A phenylalanine at the end of a helix, with a tyrosine beside it, is the landmark of this site on a bacterial nucleotidyltransferase. Much of the surrounding helical surface is charged. The binder is a 79-residue miniprotein that meets it with two helices.

Target sequence: MPRDSRVYLEDILEATRKIASYTANLSKAAFLEDEKTFDAVVRNLEVIGEAVKKLPEDFRAQYPSMEWKKMAGLRDILIHEYFGLDSEIVWDIVKSKVPTLNQAVRAMLNQ

Starting binder sequence: MLERIKEVLEEIRKEQRARDKEIGRLLKEAKEAGDPAATAVVYAMMNIALDARDPLVDAEELADRVERGEAGEEAEEAQ

The two are predicted to dock like this:
Amino acid sequence: MPRDSRVYLEDILEATRKIASYTANLSKAAFLEDEKTFDAVVRNLEVIGEAVKKLPEDFRAQYPSMEWKKMAGLRDILIHEYFGLDSEIVWDIVKSKVPTLNQAVRAMLNQ
Amino acid sequence: MLERIKEVLEEIRKEQRARDKEIGRLLKEAKEAGDPAATAVVYAMMNIALDARDPLVDAEELADRVERGEAGEEAEEAQ
Repeated sequence: MPRDSRVYLEDILEATRKIASYTANLSKAAFLEDEKTFDAVVRNLEVIGEAVKKLPEDFRAQYPSMEWKKMAGLRDILIHEYFGLDSEIVWDIVKSKVPTLNQAVRAMLNQ
Repeated sequence: MLERIKEVLEEIRKEQRARDKEIGRLLKEAKEAGDPAATAVVYAMMNIALDARDPLVDAEELADRVERGEAGEEAEEAQ
């Protein structure tokens, strides 16, 4: 694996780990009311999106089942959530996407 | 020392919340007025506001870790 790809995958892995840790014992309502935790999750989702943008295109092509474009577009999604336009998609990403991403990146780093 | 640092961080957070509420009001007003130029400027302000939270989040995380005794070694490495 190229050194550049490993660095960005490690950033993604750490960001997913932090998100899981921050939200581990929260209900949806508690998460949406906790501004510090919400902001920390948003921050780490931005880290994921930026790291994905920096992954070489040749590397991303090796994993065609991954939603690379959606991950790279996370900032556009987040800006709408952050100013109250649709407040619940962040929670859905945290519960349905982040654990799967963590697992996939772990597998990539072990290759 | 940490108590005073956390007080200043909370003041910064409060100021950012107030700014973000005003930006939300401006967005609503610009859209209601049907003013696409004003709306575009407000979207640029929203991007600035989102980015400005990153260093606050990072500082709050570090302060919380220091308070728990988890960041002593990491704080030394960051220097």

All structures and outcomes described here are model predictions, and none has been tested in an experiment.

## Mutant 1: M46E+A49L+D51Q

Following M46E+A49L+D51Q, the binder is predicted to bind far less tightly than the starting design. On its second helix, Met46 originally lies against target Ile79 and Phe83, Ala49 touches that same phenylalanine, and Asp51 forms a salt bridge with target Arg75. The mutant cannot be placed reliably, so its contacts are unknown. Charge in a nonpolar patch, crowding and the loss of an ion pair could all contribute.

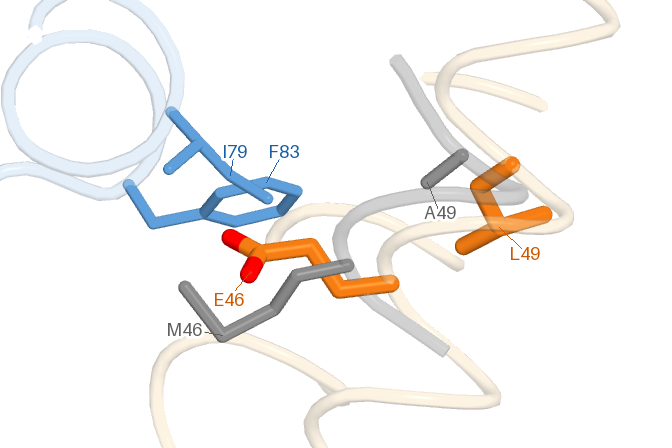
M46E and A49L laid onto the earlier design's pose near target Ile79 and Phe83, with old side chains gray, new ones orange and target residues blue. Only one of the repeated predictions is pictured each time, with dashes for its possible hydrogen bonds; the text follows the consensus of the predictions, so the two can differ.

## Mutant 2: Y43F

The modelled interaction between the target and the Y43F variant benefits. Binder Tyr43, on the second helix, has no stable partner, whereas phenylalanine rests against target His80. Removing the hydroxyl may let the ring settle there. This becomes the best design so far.

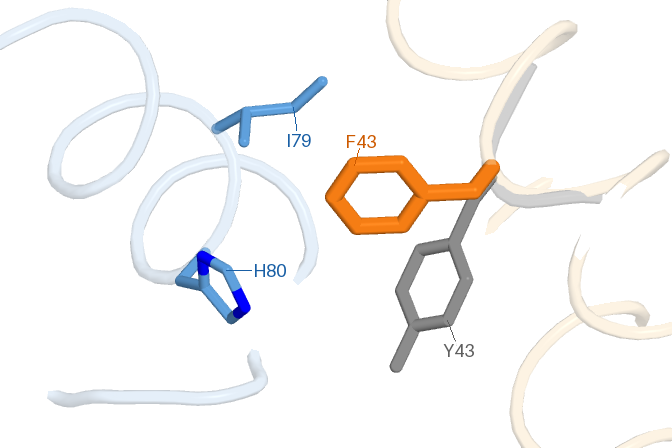
Y43F beside target Ile79 and His80.

## Mutant 3: F43L+E60H

In silico, the F43L+E60H variant's affinity declines relative to the best design so far. Leucine loses the contact with target His80. Histidine at binder position 60 still touches target Lys36, but lacks glutamate's complementary charge. Either mutation could be responsible.

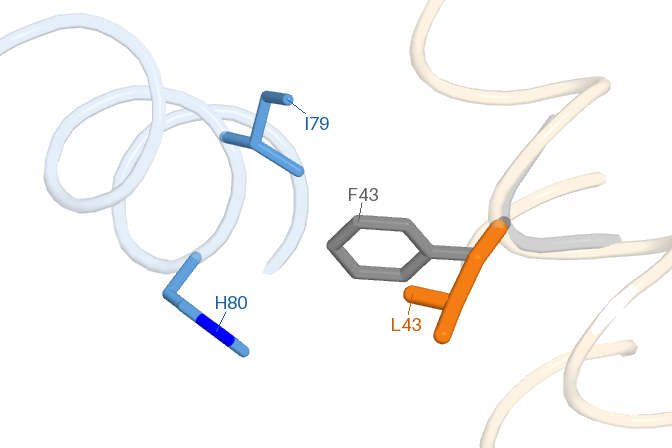
F43L beside target Ile79 and His80.

## Mutant 4: D51E+E60D

I'd call D51E+E60D a predicted loser for binding. Both acids keep their target partners, Arg75 and Lys36 respectively, while binder Arg13 loses its salt bridge to target Asp39. The local contacts do not explain the decline, but preserving charge is evidently no guarantee.

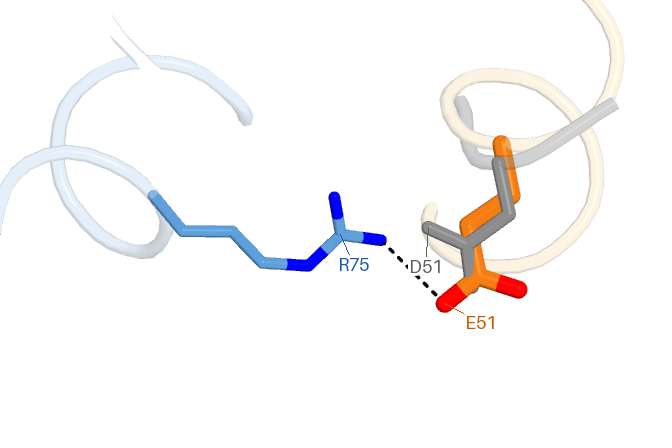
D51E beside target Arg75.

## Mutant 5: D20N

The D20N change is expected to hurt binding. On the binder's first helix, Asp20 hydrogen-bonds to target Tyr82 and lies against both Tyr82 and Phe83. Asparagine keeps only the Phe83 contact, and binder Asp64 also loses its salt bridge to target Lys36. The carboxylate may be the better acceptor for the tyrosine's hydroxyl.

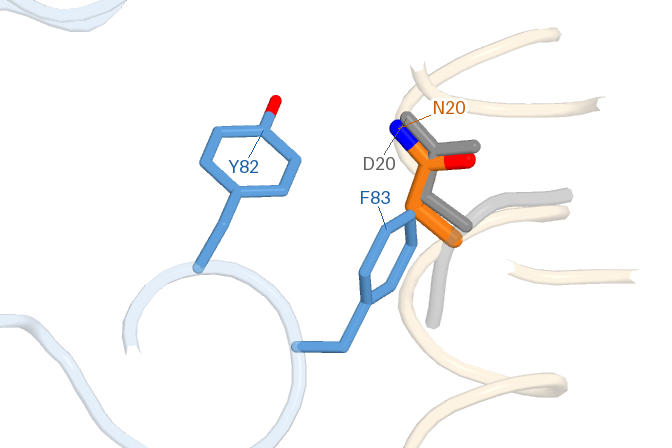
D20N beside target Tyr82 and Phe83.

## Mutant 6: D20S+M46K

The binder bearing D20S+M46K falls far short of the best design so far in predicted binding. The short serine hardly reaches target Tyr82 and Phe83. Lysine keeps methionine's contact with target Phe83 but not Ile79, and neighbouring binder Asn47 loses its hold on target Arg75 and Ile79. A missing hydrogen bond at position 20 and a charge in the nonpolar patch are both plausible costs.

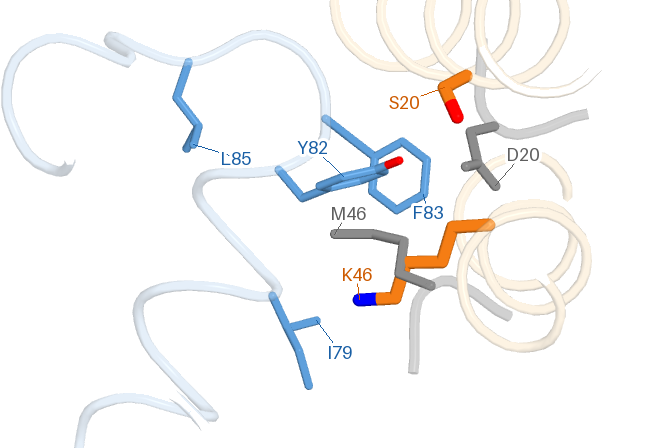
M46K and D20S near target Ile79, Tyr82, Phe83 and Leu85.

## Mutant 7: R17K+D20N+I23M

Following R17K+D20N+I23M, the binder is expected to bind less tightly. These first-helix positions keep their partners: Lys17 pairs with target Glu35, Met23 touches target Phe83, and Asn20 this time retains the hydrogen bond to target Tyr82, though not the packing. The second helix loses packing against target Ile79 and Arg43. D20N is unfavorable alone and may account for some of the decline.

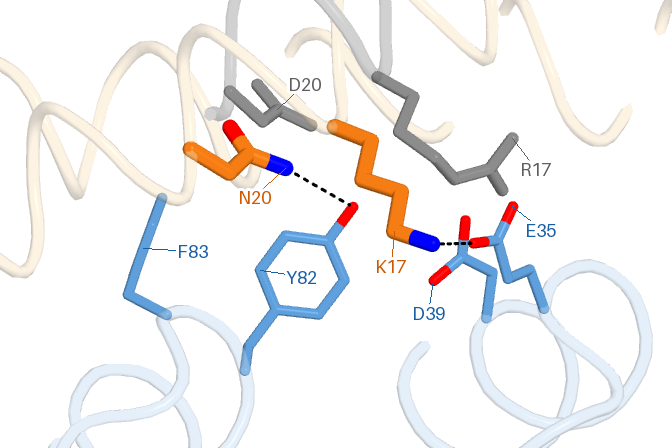
R17K and D20N near target Glu35, Asp39, Tyr82 and Phe83.

## Mutant 8: N47P+D58E

The computed interaction between the target and the N47P+D58E variant suffers badly. Before mutation, binder Asn47 hydrogen-bonds to target Arg75 and touches Ile79, while binder Asp58 pairs with target Arg43. No trustworthy bound structure emerges afterward. Proline lacks a backbone amide hydrogen and probably disturbs the second helix, although its effect cannot be separated from that of D58E.

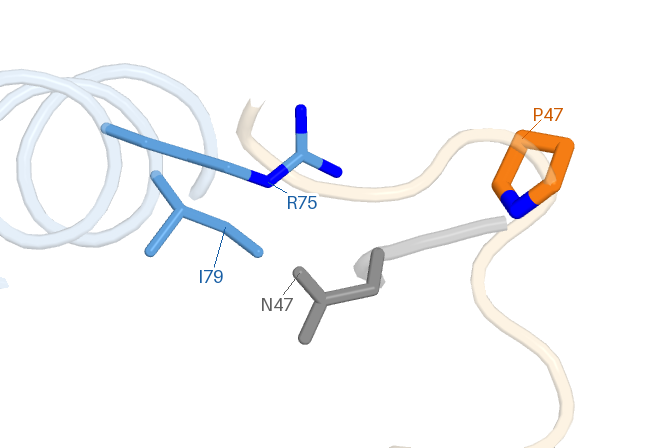
N47P laid onto the earlier design's pose near target Arg75 and Ile79.

## Mutant 9: R17Y

In silico, the R17Y variant's affinity drops below that of the best design so far. Tyrosine still leans on target Glu35 but cannot replace arginine's salt bridge to it. This suggests that the acidic edge of the site rewards positive charge as well as bulk.

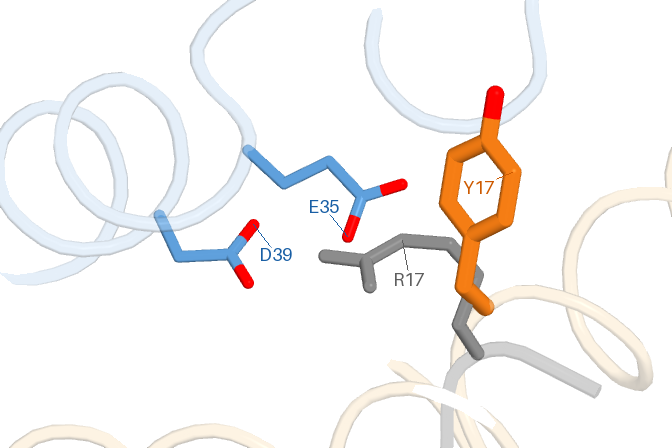
R17Y beside target Glu35 and Asp39.

## Mutant 10: I23R

I'd count I23R as a loss for predicted binding. Binder Ile23 sits against target Phe83, whereas arginine finds no lasting partner, and binder Arg13 also parts from target Asp39. The aromatic ring seems to prefer a nonpolar neighbour here.

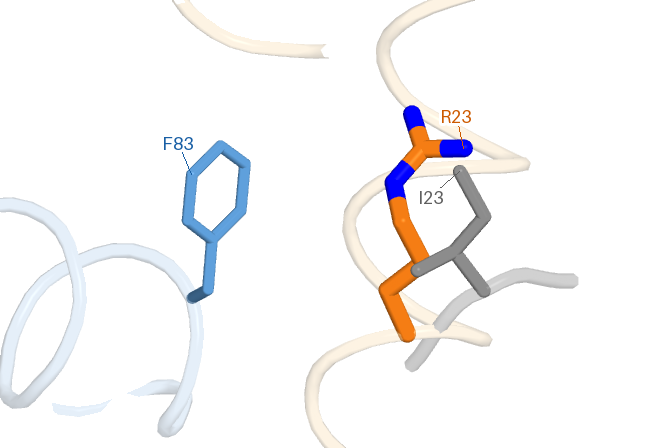
I23R beside target Phe83.

## Mutant 11: D54N

The D54N change is about neutral for modelled binding. On the binder's second helix, Asp54 forms a salt bridge with target Arg43 but lies near the like charge of target Glu46. Asparagine gives up the bridge, stays against Arg43 and hydrogen-bonds to Glu46. Lost attraction and relieved repulsion may cancel. The Y43F variant remains the best design so far.

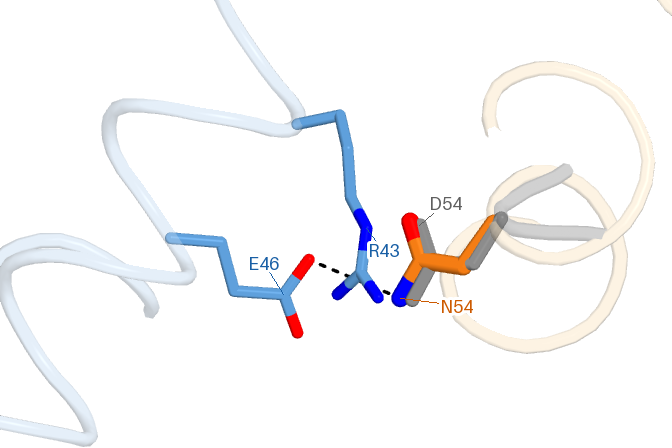
D54N beside target Arg43 and Glu46.

## Mutant 12: L50W+R53K+D54N

The binder bearing L50W+R53K+D54N is predicted to outperform the best design so far. Binder Leu50 sits among target Glu46, Arg75, Ile79 and Tyr82. Tryptophan keeps those neighbours, reaches target Val42 and Leu78, and hydrogen-bonds to Glu46. Binder Lys53 retains arginine's contact with target Tyr82 but not Asp39, and Asn54 rests on target Arg43.

Since D54N alone is neutral, fuller packing by the indole is an attractive explanation, though no mutant isolates it. All three mutations are carried forward.

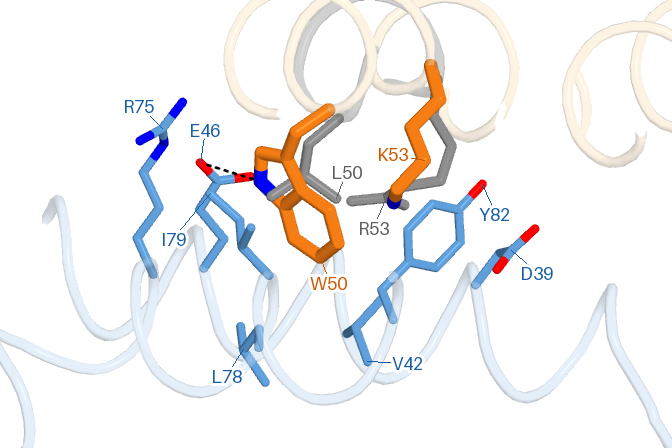
L50W and R53K among target Asp39, Val42, Glu46, Arg75, Leu78, Ile79 and Tyr82.

## Mutant 13: A49I

Following A49I, the binder is predicted to hold the target less tightly. Binder Ala49 only grazes target Phe83, while isoleucine packs against it, so the contacts do not explain the loss. One possibility is that a beta-branched residue suits the helix less well than alanine.

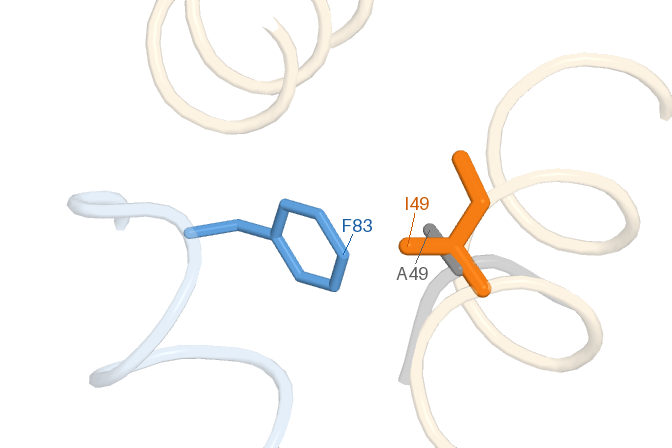
A49I beside target Phe83.

## Mutant 14: R17S+D58N

The predicted interaction between the target and the R17S+D58N variant suffers. Binder Arg17 now pairs with target Glu35 and Asp39 and touches Tyr82, whereas serine offers only a hydrogen bond to Glu35. At binder position 58, asparagine loses the salt bridge to target Arg43. Each mutation removes a complementary charge, and either may matter.

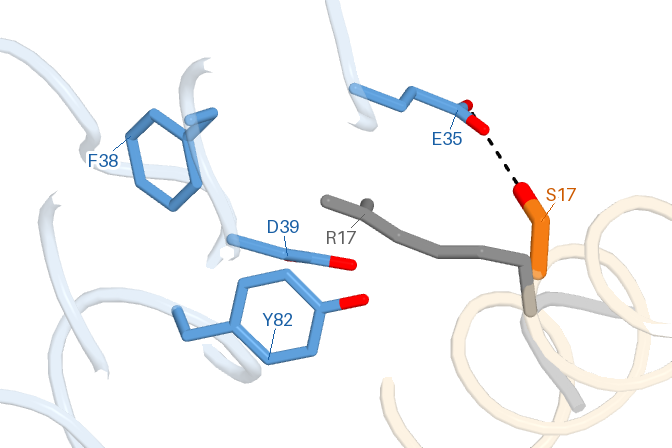
R17S near target Glu35, Phe38, Asp39 and Tyr82.

## Mutant 15: K53G

In silico, the K53G variant's affinity falls far below that of the best design so far. Binder Lys53 lies against target Tyr82; with glycine, that contact disappears and the binder shifts on the target. Glycine probably both leaves a gap and loosens the helix.

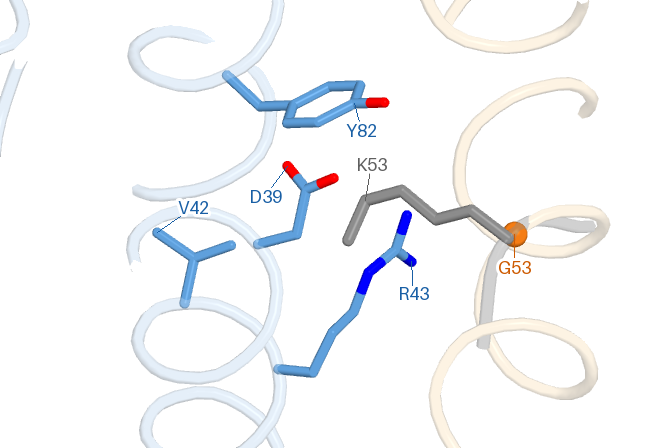
K53G near target Asp39, Val42, Arg43 and Tyr82.

## Mutant 16: K53R+N54E+E61G

I'd call K53R+N54E+E61G a heavy loser for computed binding. Binder Arg53 gains a salt bridge to target Asp39, but Glu54 scarcely meets target Arg43 and returns an acid to the vicinity of target Glu46. Glycine erases binder Glu61's salt bridge to target Lys18 and its hydrogen bonds to target Tyr22 and Asn44. Losing that network is a likely contributor, though it is not tested alone.

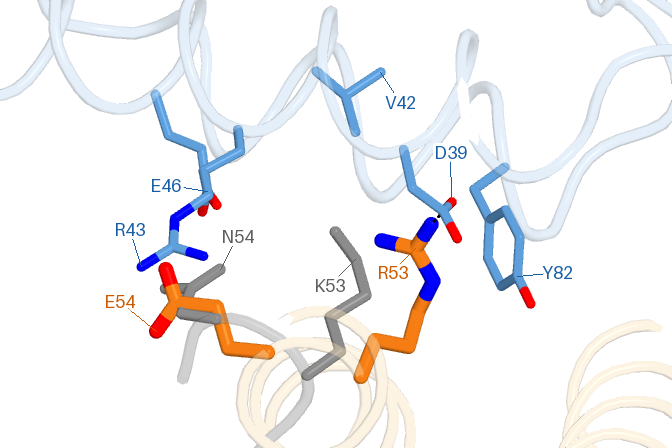
K53R and N54E near target Asp39, Val42, Arg43, Glu46 and Tyr82.

## Mutant 17: N47L+V57E

The N47L+V57E change is expected to hurt binding severely. Leucine cannot make asparagine's hydrogen bond to target Arg75. Binder Val57 nestles against target Asp39, Ala40 and Arg43, whereas glutamate pairs with Arg43 but loses Ala40 and brings its charge close to Asp39. The new salt bridge apparently cannot offset the combined costs.

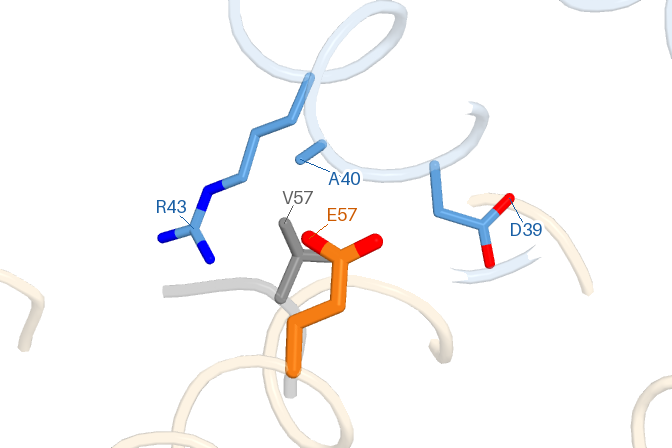
V57E beside target Asp39, Ala40 and Arg43.

## Mutant 18: L27F+F43Y

The binder bearing L27F+F43Y outperforms the best design so far in modelled binding. On its first helix, Phe27 touches target loop residue Leu85, as leucine does. Binder Lys28 and Met46 now join it there, and Lys28 hydrogen-bonds to the backbone of target Gly84.

Binder Phe43 has no steady partner by this stage, and the restored tyrosine only brushes target Asp76 and His80, so the reversion may cost little. Closer engagement of the loop plausibly explains the gain, though neither mutation is isolated here. Both are kept.

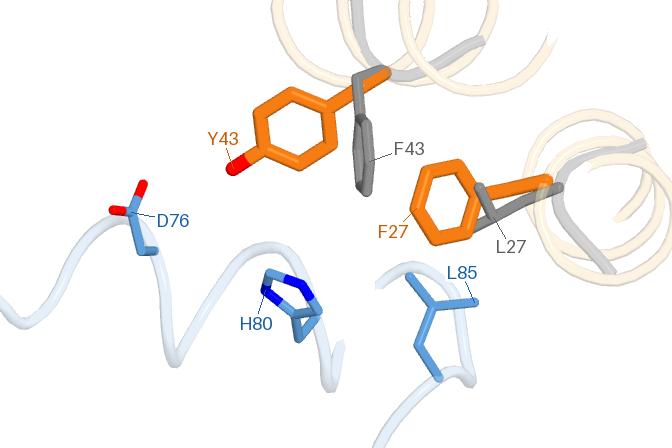
L27F and F43Y near target Asp76, His80 and Leu85.

## Mutant 19: D64K

Following D64K, the binder is expected to bind less tightly. Asp64, on its second helix, pairs with target Lys36, while lysine finds no partner. Binder Glu61 also loses its links to target Lys18 and Asn44. A positive charge probably suits this basic end of the site poorly.

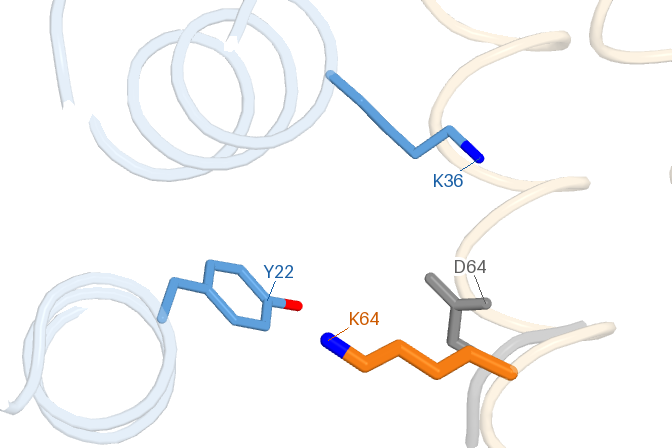
D64K near target Tyr22 and Lys36.

## What the predictions favor

The best design overall is mutant 18, which is predicted to bind far better than the start. Its net mutations are L27F+L50W+R53K+D54N.

Final binder sequence: MLERIKEVLEEIRKEQRARDKEIGRLFKEAKEAGDPAATAVVYAMMNIAWDAKNPLVDAEELADRVERGEAGEEAEEAQ

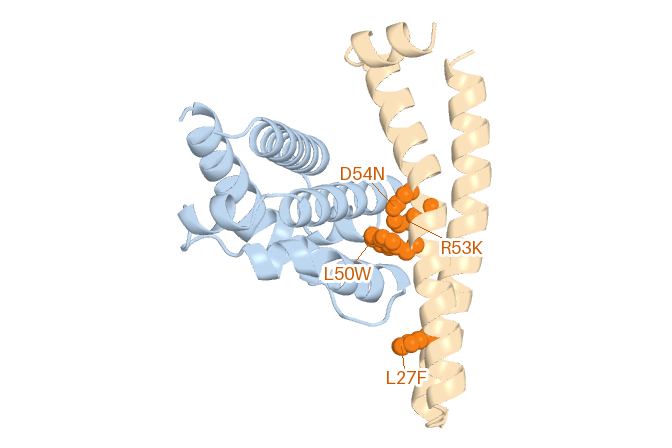
The final complex, with the target pale blue, the binder pale orange and the side chains that differ from the start as orange spheres.

At the centre, the predictions favor binder Trp50 reaching among target Val42, Leu78, Ile79 and Tyr82, together with a long side chain at 53 and a neutral amide at 54. Nonpolar binder residues Ile23, Phe27, Met46 and a small Ala49 cover target Phe83 and Leu85. The preferred aromatic at binder position 43 may depend on the rest of the design.

Around this core they favor matched polar groups. Binder Asp20 and Asn47 hydrogen-bond to target Tyr82 and Arg75, respectively. Binder Arg13, Arg17 and Lys21 face the target's acidic Glu35 and Asp39, while binder acids at 51, 58, 61 and 64 meet target Arg75, Arg43, Lys18 and Lys36 in turn.

The predictions disfavor designs that put charge at binder positions 23, 46 or 57, introduce glycine or proline into the second helix, or remove or reverse the outer charge pairs. Several of these lessons rest on combined mutations, so they are less certain than those drawn from single ones.